Single changes in an antibody Fv against a DUF4326 domain-containing protein

The target is a DUF4326 domain-containing protein: MSPKRVQRTRNTTPGMLPGAVYVGRPTKWGNPWRITPETNHAMPFGRGAVVHHITEDAILGHFAAADAAHWAVQAYRRDLTDELVAAARAELRGRDLACWCRLDQPCHGDVLLAIANDLEGQHV

The starting Fv, numbered sequentially along each chain: VH: QVQLVQSGAEVKKPGASVKVSCKAFGYTFTLSPIHWVRQAPGQGLEWVGWIIPYSGNTRYAQKFQGRVTMTRDTSISTAYMELSRLRSDDTAVYYCARTSLLLPGFGFAYWGQGTMVTVSS VL: DIQMTQSPSSVSASVGDRVTIACQASQSIGSYLNWYQQRPGKAPQLLIYKASSLASGVPSRFSGSGSGTDFTLTINSLQPEDFATYYCQQSDPNSVTFGGGTKLEIK

Predicted starting complex, target first:
């Protein structure tokens, strides 16, 4: 059975997803890029959001709110270290990956899944 | 395994529009932006913009604002770029490209084969 | 927009030569600089990502260095298949820009 992303919700307990590895914050796998809604900026498409790093004074950019998760994941991809890539291959290969993200939305878990299993996003 | 396959060459007159397609294979289409890049004969690479397939939202290089429209059809994993009010200096090869989930950074690891668009009277 | 200035615009070299190509950004881009090789009639191919990392299948005679605003691509012991045009690229998600290109010709 191919490894996949699974969603953790408040209706799941830690034991209900056996064999899955939790990859959300505060684990080392977590995405340090945060989305902050912007309701007082003039945006041509309505609601905006800023994608920014939780511990650095760094902003990736200002995007439509509907795209912010996508860009937070792209920032995660951009900033991957060799250390984290090696860890993903050693620790996550063949494992289902759990996080809070909806399965129909972008998630850094998709990046980890691809890296750990040498796949270009064929498992969503 | 990952592949981007583009529509065939087009010959257009000034003032017309052209729509180039880019069909994605071997990955989940919604996971990565599709970028468009053009190259006039004998010239360098020029970024046109990107589309995010899951939302349909776009960003265009300033030079193309008002003349380019990028769309996609997620049911057939295909992105489109339409350029209107064509002029002779729009003659170029148009490429679609995307980044890799396996590599850090935003390098374009995958490119379509290119679509030659010729604009002549 | 971040301007990317490549130099030289062309270079003539012989097989076995060492060639260096420079790329300068108008503002700091950290290490987020990519290099592409384009052979005549072909799509560009990713050569180096994140300033210094070789893309899959790229021979070790290619290397990249630099950070901030100044970057170089080096080809050690030039081979016949290396005669192509090379482009640098910064990939800010708000606006992607390429250098003007460097054409490497056989002497």

Every structure and effect described here is predicted, and none is measured.

The first mutant is VH Pro33Thr in CDR-H1, where proline rests against target His70. The predicted effect is neutral for binding. Threonine hydrogen-bonds to the same histidine, so a polar contact seems to substitute for a nonpolar one. The starting design remains the incumbent, the best so far and the parent of the next mutant.

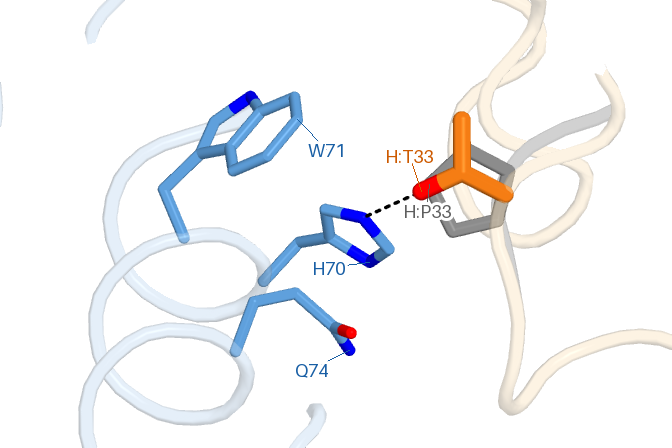
VH Pro33Thr beside target His70, Trp71 and Gln74, with the old side chain gray, the new one orange and target residues blue. Throughout, dashed lines are the polar contacts of just the one model drawn; a bond that most other predictions lack is treated as absent in the text.

VL Pro93Leu replaces a CDR-L3 proline lying against target Leu60 and Trp71. With this change, the complex is expected to form about as readily. Leucine keeps both partners and reaches target Gln74, but elsewhere hydrogen bonds to target Arg78 and Asp79 disappear. Gains and losses may cancel, and proline stays.

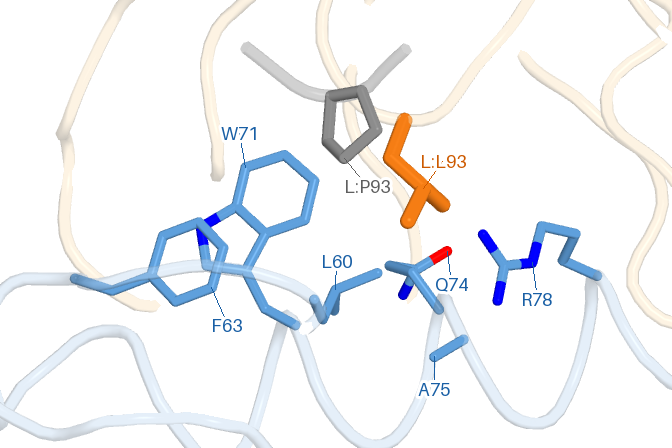
VL Pro93Leu with nearby target residues, including Leu60, Trp71 and Gln74.

VH Thr99Asp alters a CDR-H3 threonine that hydrogen-bonds to target Arg77. There is reason to expect much weaker binding. An acid near arginine sounds attractive, but the aspartate cannot be placed reliably, so its contacts offer no explanation. Threonine is retained.

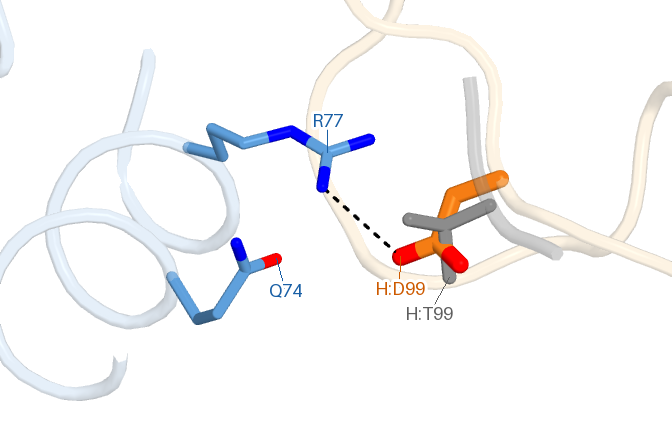
VH Thr99Asp with target Gln74 and Arg77.

VL Tyr32Glu, in CDR-L1, replaces a tyrosine that leans on target Arg78 and hydrogen-bonds to target Asp79. The computed effect is neutral, and the incumbent stands. Glutamate only grazes the arginine, though attraction between their charges may offset the lost contacts.

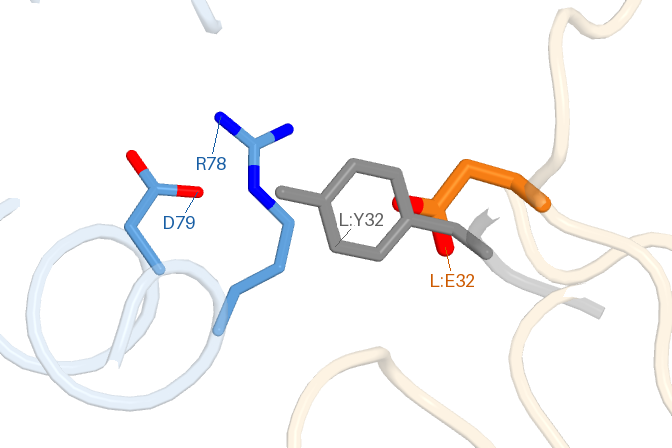
VL Tyr32Glu with target Arg78 and Asp79.

VH Tyr54Phe removes the hydroxyl from a CDR-H2 ring that sits against target Pro106. The complex is predicted to form about as readily, so the change is not kept. Phenylalanine still meets that proline and also touches target Asp104, suggesting that the hydroxyl adds little.

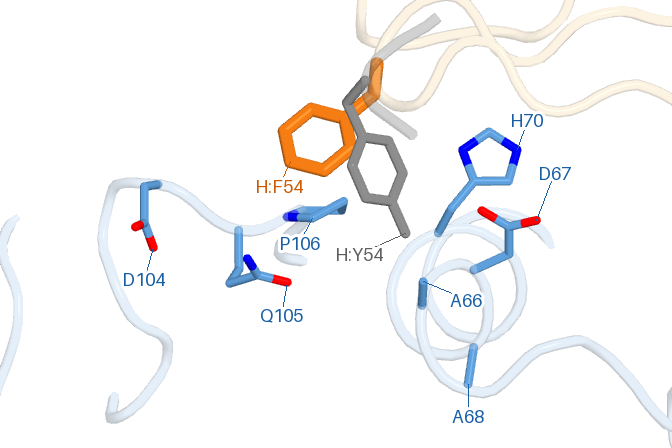
VH Tyr54Phe with nearby target residues, including Asp104, Gln105 and Pro106.

VH Leu102Val shortens a CDR-H3 side chain that touches target Ala114, Asp118, Leu119 and Glu120. There is reason to expect stronger binding. Valine settles against Ala114 and Ile115 on a target helix, while VH Leu101 loses contact with target Arg77. The compact side chain probably suits this nonpolar patch better than one reaching toward acidic residues. This mutant becomes the incumbent.

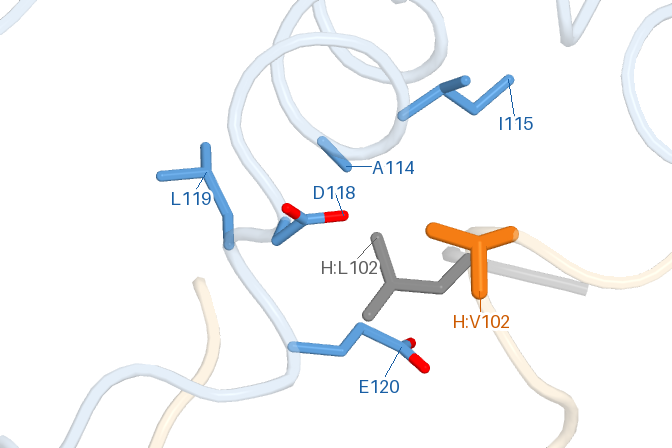
VH Leu102Val with target Ala114, Ile115, Asp118, Leu119 and Glu120.

VL Asn94Tyr changes a CDR-L3 asparagine that only brushes Gly61, His62 and Phe63 on a target strand. The predicted effect is favorable for binding. Tyrosine lies against target Gly61 and Phe63 and hydrogen-bonds to the backbone of target His62. Glycine leaves a strand's surface open, and the broad ring plausibly covers what asparagine could hardly reach. The change is carried forward.

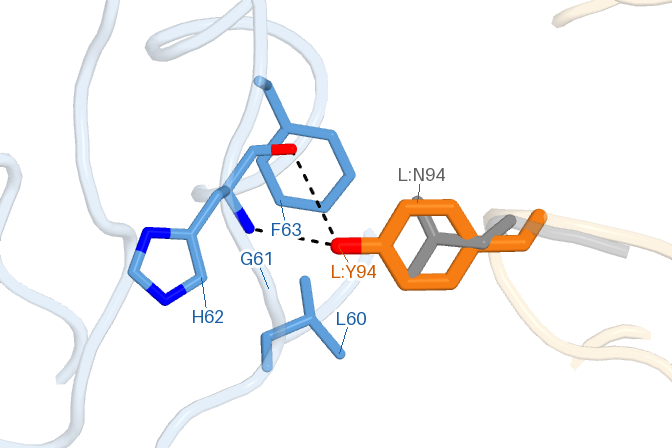
VL Asn94Tyr with target Leu60, Gly61, His62 and Phe63.

VL Ala55Leu enlarges a CDR-L2 residue that has no persistent contact with the target. With this change, the complex is predicted to form more readily. Leucine makes no lasting contact either, so the interface does not explain the gain. An indirect effect on the packing of the binder's loops is possible, but that is conjecture. The incumbent takes on this change too.

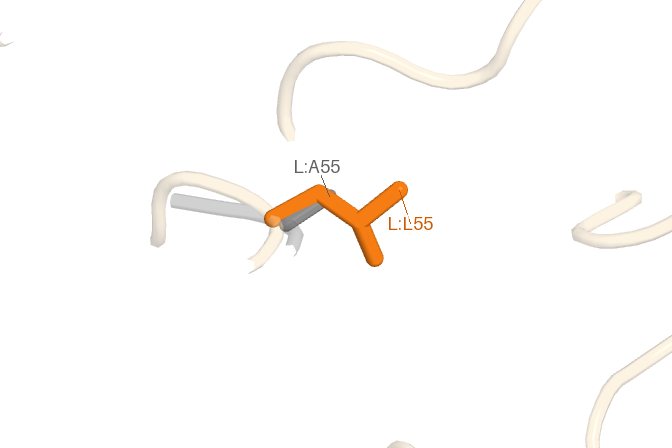
VL Ala55Leu, with no target residue near enough to be drawn.

VH Phe106Asp replaces a CDR-H3 ring that rests on target Gln74 and Arg78. Binding is expected to be neither stronger nor weaker. Aspartate makes only glancing contact with target Arg77 and Arg78, while VH Val102 now reaches target Glu120. A negative charge near these arginines may compensate for the missing ring. Phenylalanine stays.

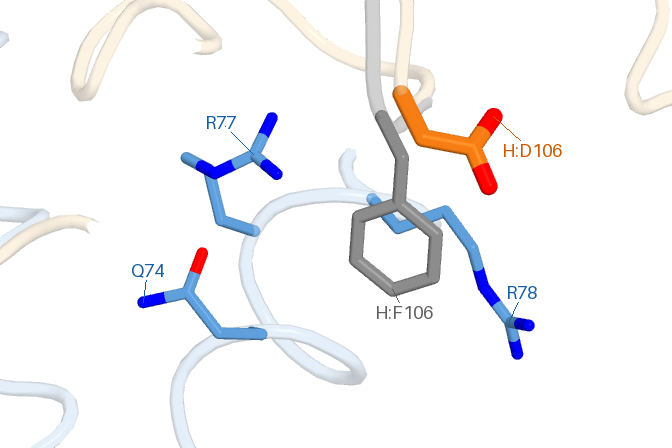
VH Phe106Asp with target Gln74, Arg77 and Arg78.

VH Tyr110Arg changes a CDR-H3 tyrosine that presses against target Glu120 and hydrogen-bonds to both its side chain and its backbone. The computed effect is unfavorable for binding. Arginine keeps only the backbone bond and forms no salt bridge, despite its complementary charge. New contacts, from VH Leu101 to target Glu120 and from VL Leu55 to target Val124, apparently cannot replace what tyrosine supplies. The incumbent is unchanged.

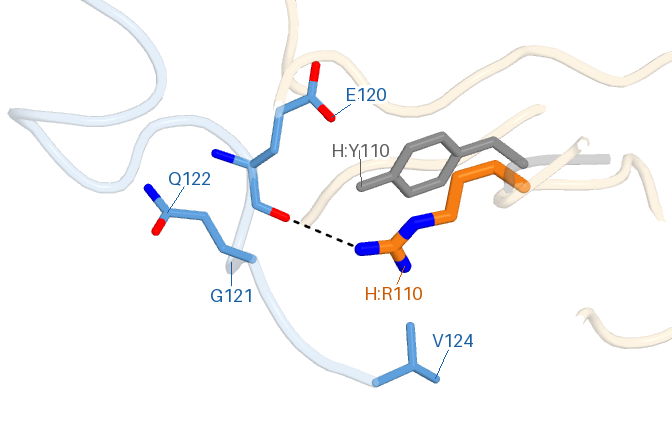
VH Tyr110Arg with target Glu120, Gly121, Gln122 and Val124.

VH Leu31Asn, in CDR-H1, replaces a leucine that touches target Asp110 and hydrogen-bonds through its own backbone to target Gln74. The complex is expected to form about as readily. Asparagine scarcely engages either partner, which suggests that these contacts contribute little. The change is not kept.

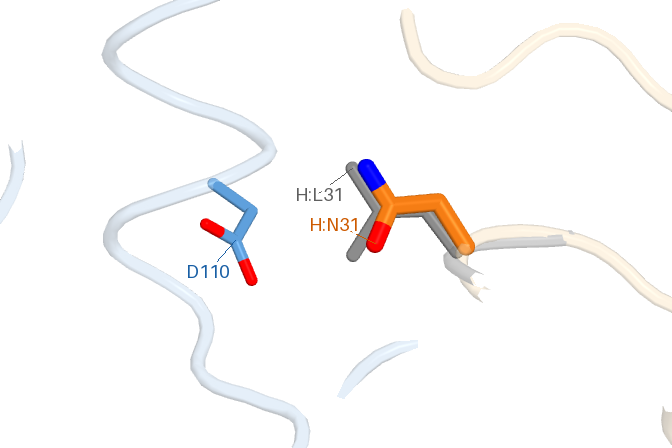
VH Leu31Asn with target Asp110.

VL Tyr94Asn restores the starting residue in place of the tyrosine that contacts target Gly61, His62 and Phe63. There is reason to expect much weaker binding. Asparagine merely skims target Phe63, and both the ring's packing and the hydrogen bond to the strand are gone. Together with the forward change, this points to tyrosine as an anchor, and it stays.

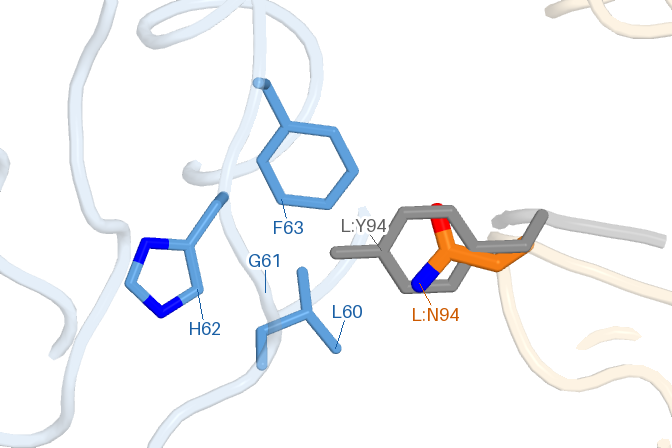
VL Tyr94Asn with target Leu60, Gly61, His62 and Phe63.

VH Tyr54Phe is now made in the current incumbent, where the tyrosine lies against target Gln105 and Pro106. The predicted effect is again neutral. Phenylalanine preserves both contacts, so the hydroxyl appears dispensable in either background. Tyrosine remains.

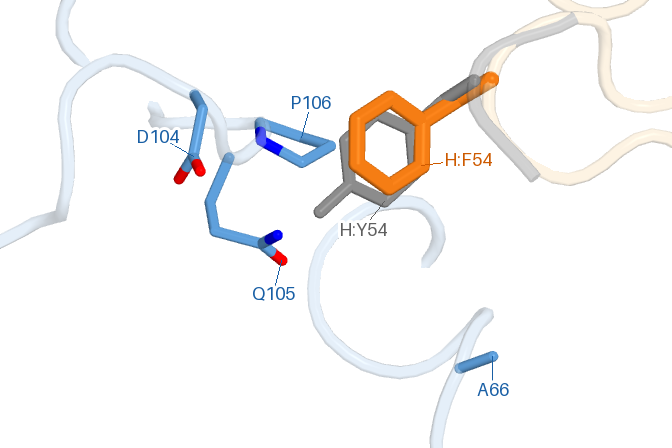
VH Tyr54Phe with target Ala66, Asp104, Gln105 and Pro106.

VH Leu103Gln alters a CDR-H3 residue whose backbone hydrogen-bonds to target Arg77. With this change, the complex is predicted to form far less readily. The backbone bond survives, so direct contacts do not account for the drop. Leucine may support the loop through nonpolar packing within the binder, which polar glutamine would do poorly. Leucine is retained.

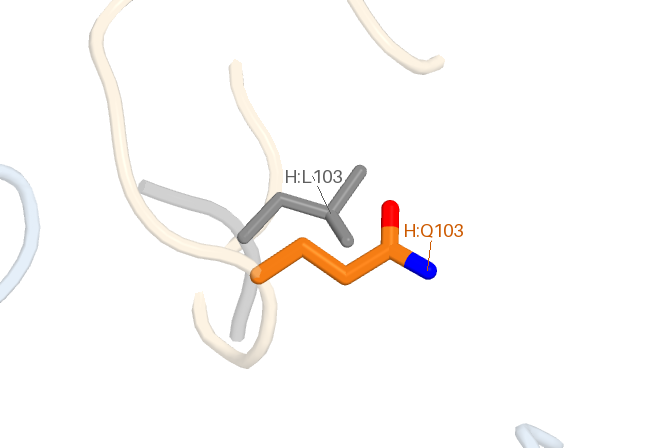
VH Leu103Gln, shown without target residues.

The best design overall carries VH Leu102Val and VL Asn94Tyr/Ala55Leu. Its interface is modelled with confidence, and it is predicted to bind far better than the starting Fv.

Its sequence: VH: QVQLVQSGAEVKKPGASVKVSCKAFGYTFTLSPIHWVRQAPGQGLEWVGWIIPYSGNTRYAQKFQGRVTMTRDTSISTAYMELSRLRSDDTAVYYCARTSLVLPGFGFAYWGQGTMVTVSS VL: DIQMTQSPSSVSASVGDRVTIACQASQSIGSYLNWYQQRPGKAPQLLIYKASSLLSGVPSRFSGSGSGTDFTLTINSLQPEDFATYYCQQSDPYSVTFGGGTKLEIK

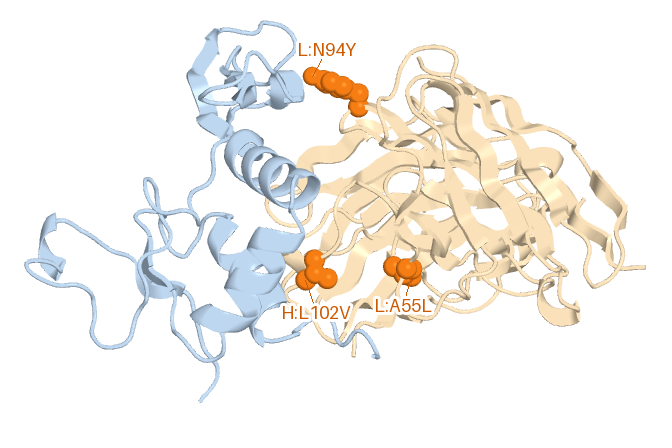
The final complex, with the target pale blue, the binder pale orange, and VH Val102, VL Tyr94 and VL Leu55 as orange spheres.

The predictions favor a binder whose CDR-H3 engages both target Arg77 and Arg78 and the stretch from target Ala114 to Glu120. They prefer compact, nonpolar valine at VH 102 against the helix, and tyrosine at VH 110, which joins VH Arg98 and Ser100 in holding target Glu120. In CDR-L3, they favor tyrosine at VL 94 to cover and hydrogen-bond to the target strand. Leucine is preferred at VH 103 and VL 55, although target contacts do not show why. CDR-H2 also meets target Asp67, His70 and Trp71, through residues that these mutants leave untested.

VH 31, 33, 54 and 106 and VL 32 and 93 tolerate the replacements tried, without predicted gain. The choices to avoid are aspartate at VH 99, glutamine at VH 103, arginine at VH 110 and asparagine at VL 94. Placing a charge near an opposite one on the target never improves predicted binding in this series, so well-fitted packing and preserved hydrogen bonds look like the better guide.